A Nanobody Against a Streptomyces HEAT Repeat Protein

The target was a HEAT repeat domain-containing protein from Streptomyces, possibly a single domain of it: MESAWEELNGSHAGRRRDLCLDAVGDVLETGRLTASEAERAVERLIGIAVCDEDHWVRESALHAVCTASTHYALPYRVVEPLAVGVDAFEPLLLPYVLAILGCTHDQAALPAVERFLQHSSPDVRREAEEAVSELHWSRGSARPTAP

The starting nanobody, numbered sequentially along its chain, was: QVQLQESGGGLVQAGGSLRLSCAASGSIRRINAGGWYRQAPGKEREFVAGISSRGTTEYADSVKGRFTISRDNAKNTVYLQMNSLKPEDTAVYYCAVSDTFSMAGYTDGEDFYNYWGQGTQVTVSS

Backbone model:
Amino acid sequence: MESAWEELNGSHAGRRRDLCLDAVGDVLETGRLTASEAERAVERLIGIAVCDEDHWVRESALHAVCTASTHYALPYRVVEPLAVGVDAFEPLLLPYVLAILGCTHDQAALPAVERFLQHSSPDVRREAEEAVSELHWSRGSARPTAP
Amino acid sequence: QVQLQESGGGLVQAGGSLRLSCAASGSIRRINAGGWYRQAPGKEREFVAGISSRGTTEYADSVKGRFTISRDNAKNTVYLQMNSLKPEDTAVYYCAVSDTFSMAGYTDGEDFYNYWGQGTQVTVSS
């Protein structure tokens, strides 16, 4: 983890910053961090996702948060900046954001997610539907069979 | 630009096995989901198997227990292991992938996939 963060901040890492974030995601995927360590990493990743100018850096940050949301219970307060800024994400990135919000299992995420149920992109609509389902079920069990 | 290359098709006797591979190259960053479809002459293309971003799998009823889908993210490759092949499995098999992440269970809708391969022929002789 720390070596990936250090390489991200190095002078030459600017061209490969997305790979540094993918490495952070790989560590999160192991599930071996404490919940506190994972939340701190996710907070840094979310800051990058909302603020960075590089599309692929933003994508890698969001992918790493999605990976963390599969292995850790992330409270809504940690991912709330994604909901507040949801309109700033382009369609390719929206499925990541919607998945992260759905995995909180917190009704606070629902207003941000519901707005995308009629989005023009099939991928965005599908993920919005899945996120709404996760939020209504509140337990995160295996999904019902898709239609 | 993304290119999908299927391989591993061919002629096999009934009861035999084949392993299909689908390697993604070009500007794809990652395979978030993979699927296999097939089309026999005069029929509509049908779903065979899918693997989601989370690694969950789904199969058409006609292939359950005989086919296994898998993925190797390091190689950007999706596989279909086909065992106990029947003449009814004869078709052109198409690989499909999505680079869009989803926490959802797999969907068998063709609109879910961004990229499609050219197809590989599988022929099962009686």

All structures and outcomes were computed rather than measured, with each edit judged by how a predicted interface scored.

The first trial combined R29→Y and R30→K in the binder's CDR1. R29 formed salt bridges with target D18 and E59, lay against W56 and hydrogen-bonded to S60, while R30 paired with target D22 and E59 and rested on H63. Predicted binding was weaker, and the starting design remained the baseline. The variant could not be placed reliably on the target. Tyrosine removed a positive charge and lysine offered fewer hydrogen bonds than arginine, either of which might have loosened the hold on this acidic patch.

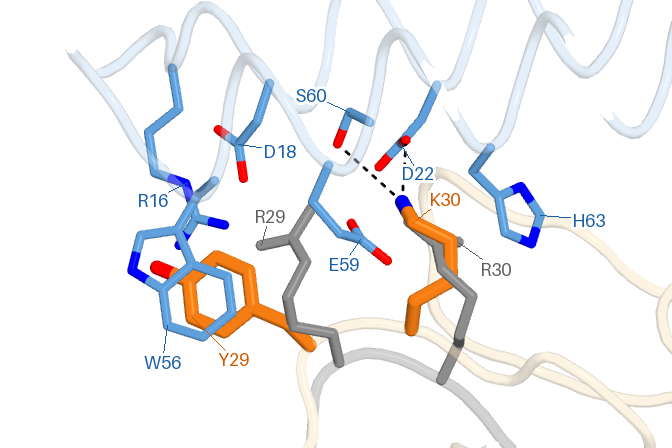
R29→Y and R30→K near target D18, D22, W56, E59 and H63, with old side chains gray, new ones orange and target residues blue. Throughout, dashed lines are the polar contacts of just the one model drawn; some don't hold up in repeat predictions, and the text doesn't count them.

The second trial made M103→T in CDR3, where the methionine lay against target A99 and its backbone hydrogen-bonded to E127. The calculation strongly favored the edit, which entered the baseline. Threonine kept the backbone bond and added another hydrogen bond to target E127. A short hydroxyl-bearing side chain probably suited the neighboring carboxylate better than a long nonpolar one.

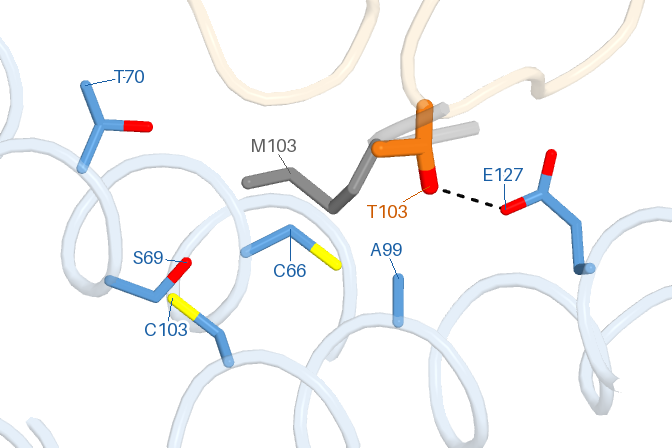
M103→T with target A99, C103 and E127.

The third trial paired A104→S with G109→S, at two CDR3 positions that had no persistent target contact in the baseline. The pair was superior by the score and was carried forward. S104 settled against target R126 and E130, whereas S109 made no lasting contact. Elsewhere, binder S102 gained a hydrogen bond to target R126, and binder T103 and R71 came against target E127 and E29, respectively. A small polar residue between charged neighbors was a plausible source of the gain, although neither edit was tested alone.

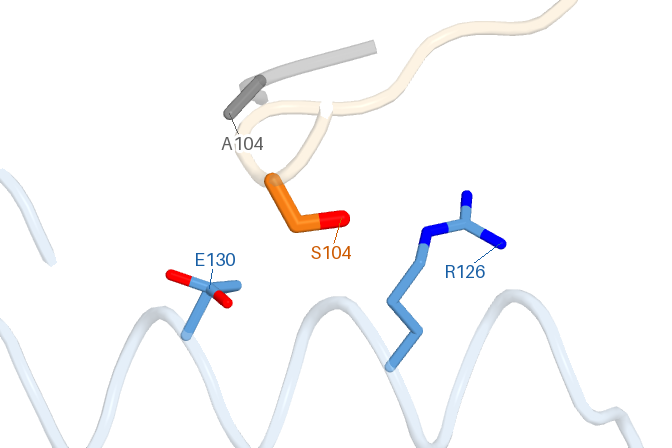
A104→S with target R126 and E130.

In the fourth trial, T100→V accompanied F112→R. Binder T100 only grazed target R126, and F112 had no regular contact. The change was computed to be favorable, and both edits joined the baseline. V100 packed against target D123, while R112 stayed clear of the interface. Binder Y106 gained a hydrogen bond to target R126 and binder R29 a salt bridge to D22, as a few hydrogen bonds elsewhere lapsed. Valine may have seated the loop better, or arginine may have complemented the target's overall negative charge.

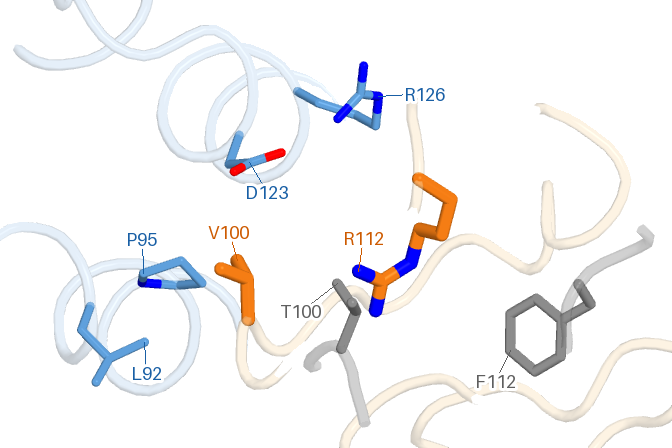
T100→V and F112→R, with target L92, P95, D123 and R126.

The fifth trial introduced R29→Y and R30→T. Binder R29 now bridged to target D18 and D22 and lay on W56, and R30 still engaged D22, E59 and H63. Predicted binding was far weaker, so the baseline stood. No dependable pose emerged, probably because neither replacement carried a charge to meet the target's carboxylates.

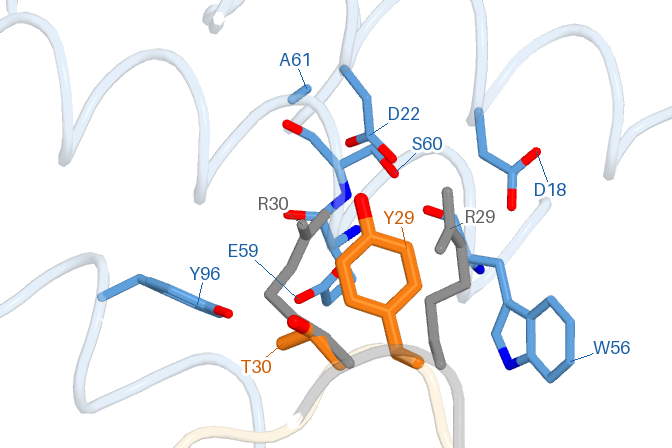
R29→Y and R30→T, overlaid on the earlier pose, near target D18, D22, W56 and E59.

The sixth trial tested S102→V, replacing a binder serine that brushed target R126 and E127. The variant was markedly inferior by the score and was set aside. Valine found no steady partner, and despite some new contacts elsewhere, binder R29 lost its bridge to target D22 and V100 left D123. The branched side chain may have distorted the loop.

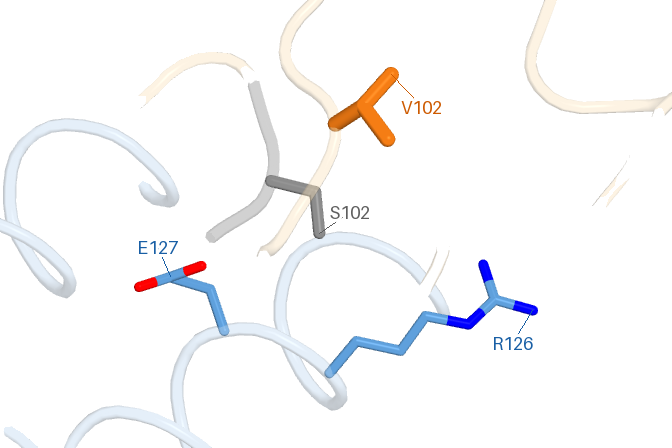
S102→V with target R126 and E127.

The seventh trial made D99→T at a binder residue in only marginal contact with target L92. The calculation disfavored it, and aspartate was retained. Threonine touched L92 just as lightly, so the local contacts did not explain the result. Binder Y106 lost its hydrogen bond to target R126 while R30 gained one to H63, suggesting an indirect effect on loop shape.

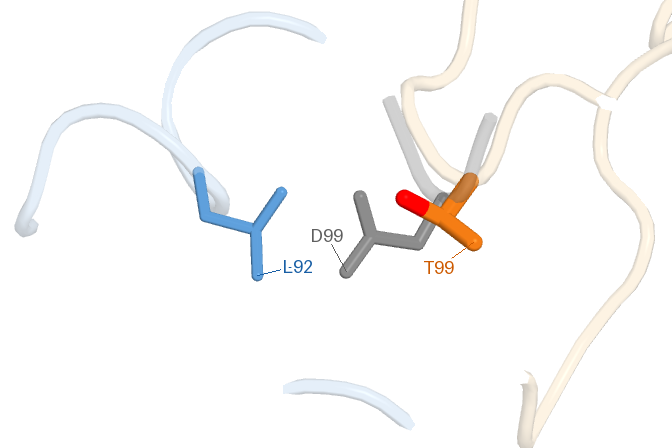
D99→T with target L92.

The eighth trial joined R30→S, at the binder arginine engaging target D22, E59 and H63, with V100→N, at the valine resting on target D123. This combination was computed to be highly unfavorable and was dropped. The complex had no reliable predicted arrangement. Losing the arginine's salt bridges was a likely cause, though the asparagine could have contributed.

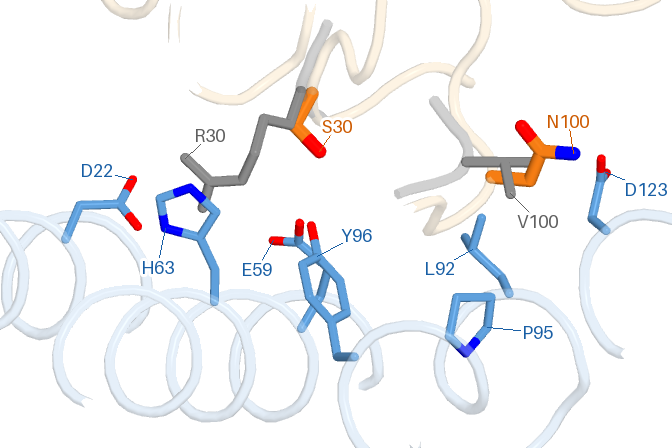
R30→S and V100→N, overlaid on the earlier pose, near target D22, E59, H63 and D123.

S104→H and Y106→K made up the ninth trial. Binder S104 hydrogen-bonded to target E130, and Y106 both lay against target R126 and hydrogen-bonded to it. Predicted binding was weaker, leaving the baseline unchanged. The binder shifted, with H104 only skimming target E127, E130 and P147, and K106 skimming P147. Histidine may have been too bulky to reproduce the serine's bond, and lysine may have been repelled by target R126.

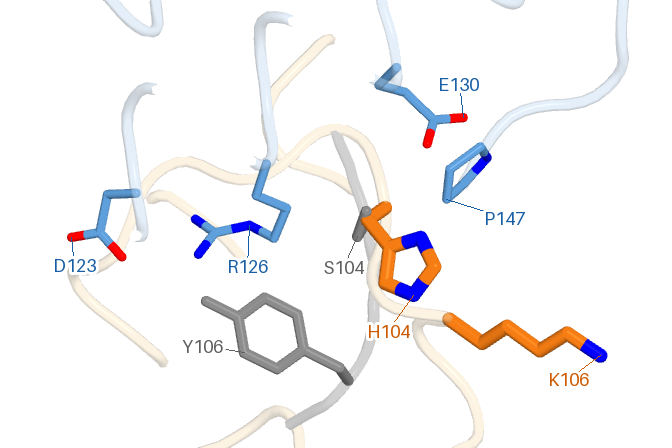
S104→H and Y106→K with target R126, E130 and P147.

The tenth trial combined N32→A, at a CDR1 residue hydrogen-bonded to target Y96, with Y106→R, at the tyrosine partnering target R126. The calculation strongly disfavored the pair, and neither edit was kept. Both new residues lacked stable contacts. Alanine could not supply the side-chain hydrogen bond, and arginine would have faced a like charge, but their shares of the loss could not be separated.

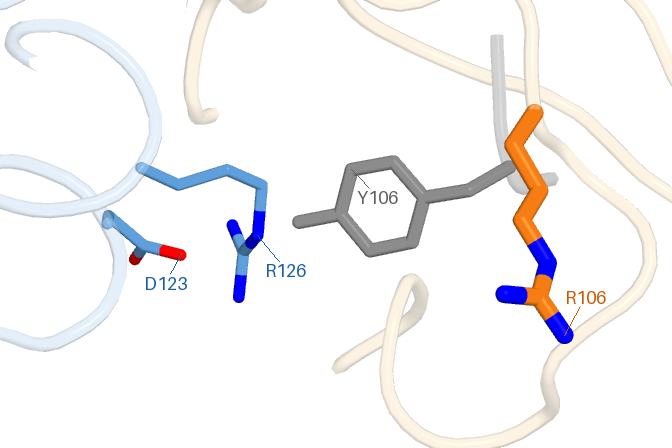
Y106→R with target D123 and R126.

The eleventh trial made S102→A at the binder serine lightly touching target R126 and E127. Predicted binding was essentially unchanged, and the baseline kept serine. Alanine still grazed target E127. Together with the valine result, this suggested that small size mattered more here than the hydroxyl.

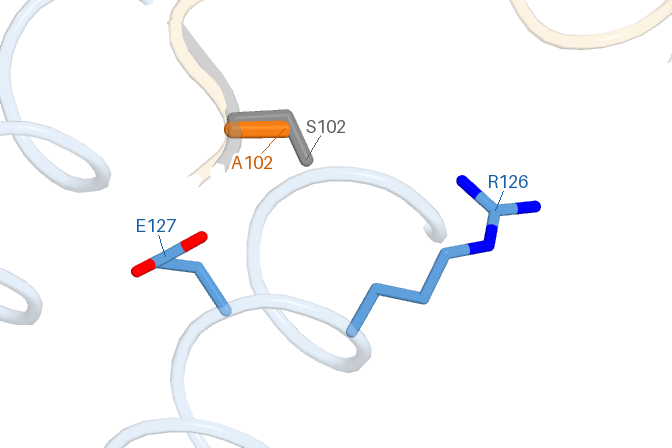
S102→A with target R126 and E127.

In the twelfth trial, T103→F replaced the binder threonine hydrogen-bonded to target E127 through both backbone and side chain. The edit was far inferior by the score and was discarded. Phenylalanine kept the backbone bond and reached target A99, C103 and E134, while binder S102 gained a hydrogen bond to E127. These additions apparently could not replace the threonine's polar fit, consistent with the earlier methionine result.

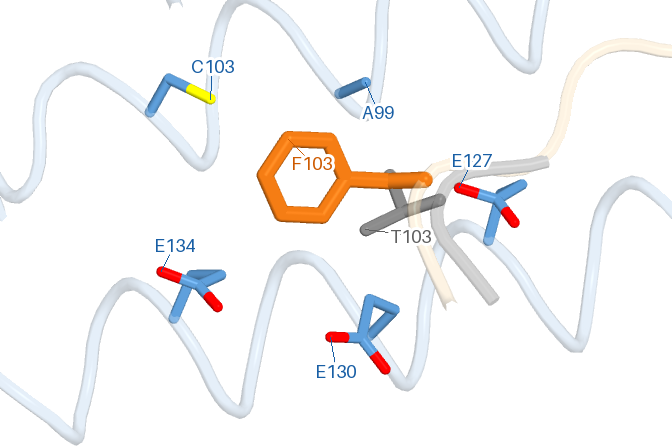
T103→F with target A99, C103, E127 and E134.

The thirteenth trial coupled F101→H with T103→Y. Binder F101 nestled against target C66, P95, Y96 and A99, and T103 held target E127. Predicted binding was much weaker, and the baseline was retained. H101 lost contact with target A99, while Y103 made the same contacts as phenylalanine had, its hydroxyl not restoring the side-chain bond to E127. Bulk at position 103 might alone have explained the loss, leaving the cost of histidine uncertain.

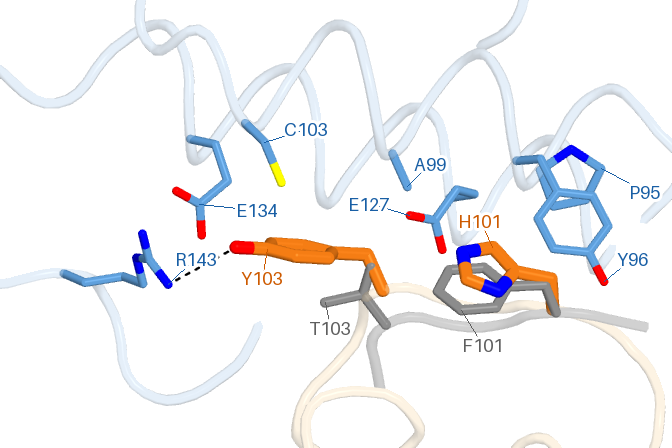
F101→H and T103→Y with target P95, Y96, A99, C103 and E127.

The fourteenth trial brought together R54→A in CDR2 and Y106→R. Binder R54 leaned on target T70, and Y106 on target R126. The result was computed to be very unfavorable, so the baseline held. The pose moved, and neither replacement maintained a contact. Alanine was probably too short to reach target T70, but Y106→R had also featured in an earlier large loss, so the importance of R54 remained unresolved.

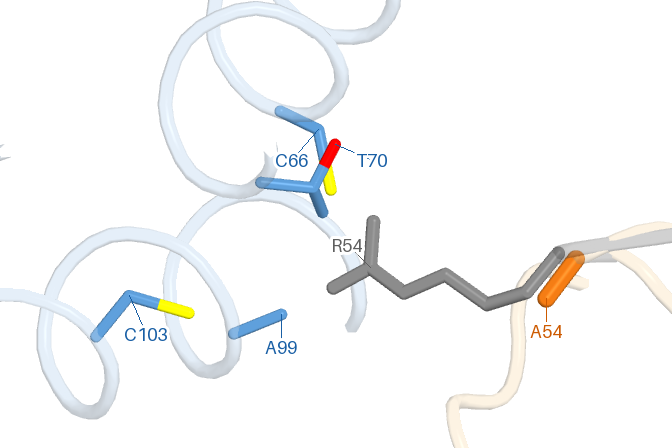
R54→A with target C66, T70, A99 and C103.

The fifteenth trial tested F101→I alone, at the binder ring lying among target C66, P95, Y96 and A99. The calculation heavily disfavored it, and phenylalanine stayed. Isoleucine touched only target L92 and Y96, and the binder shifted, losing the contacts of R29 with target D22 and V100 with D123. Hydrophobicity alone seemed insufficient, and the site probably needed a broad, flat ring.

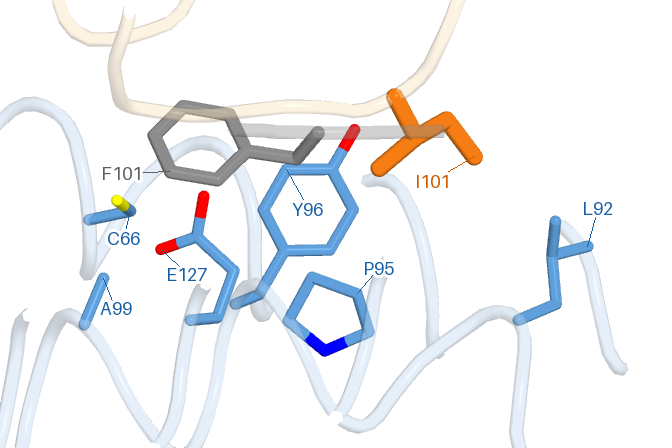
F101→I with target C66, L92, P95, Y96 and A99.

The best design overall came from the fourth trial and carried T100→V, M103→T, A104→S, G109→S and F112→R. Its interface was confidently modelled, and its predicted binding was far stronger than that of the starting nanobody.

Its sequence was: QVQLQESGGGLVQAGGSLRLSCAASGSIRRINAGGWYRQAPGKEREFVAGISSRGTTEYADSVKGRFTISRDNAKNTVYLQMNSLKPEDTAVYYCAVSDVFSTSGYTDSEDRYNYWGQGTQVTVSS

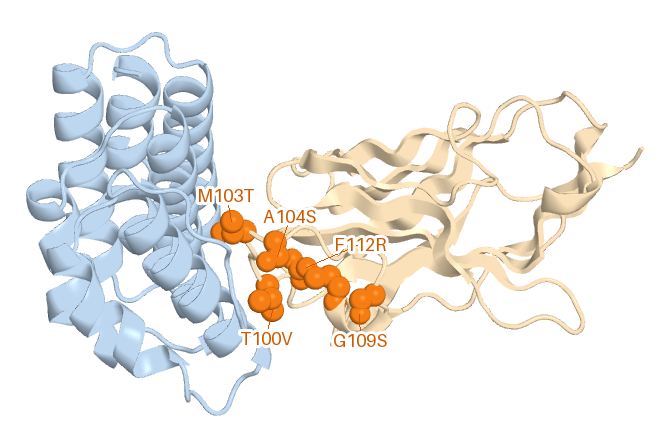
The final complex, with the target pale blue, the binder pale orange and side chains that differ from the start as orange spheres.

The predictions favored a binder that met the target's acidic D18, D22 and E59 with arginines at positions 29 and 30, covered target C66, P95, Y96 and A99 with phenylalanine at 101, and bonded to target E127 with threonine at 103. Position 102 was best kept small and position 99 as aspartate. With less certainty, because they were edited only in pairs, the predictions also supported binder N32 at target Y96, R54 at T70, V100 at D123, S104 at E130 and Y106 at R126. They weighed against replacing the CDR1 arginines, putting valine at 102, exchanging the ring at 101 for isoleucine, placing large side chains at 103 and, more tentatively, bringing a positive charge to 106.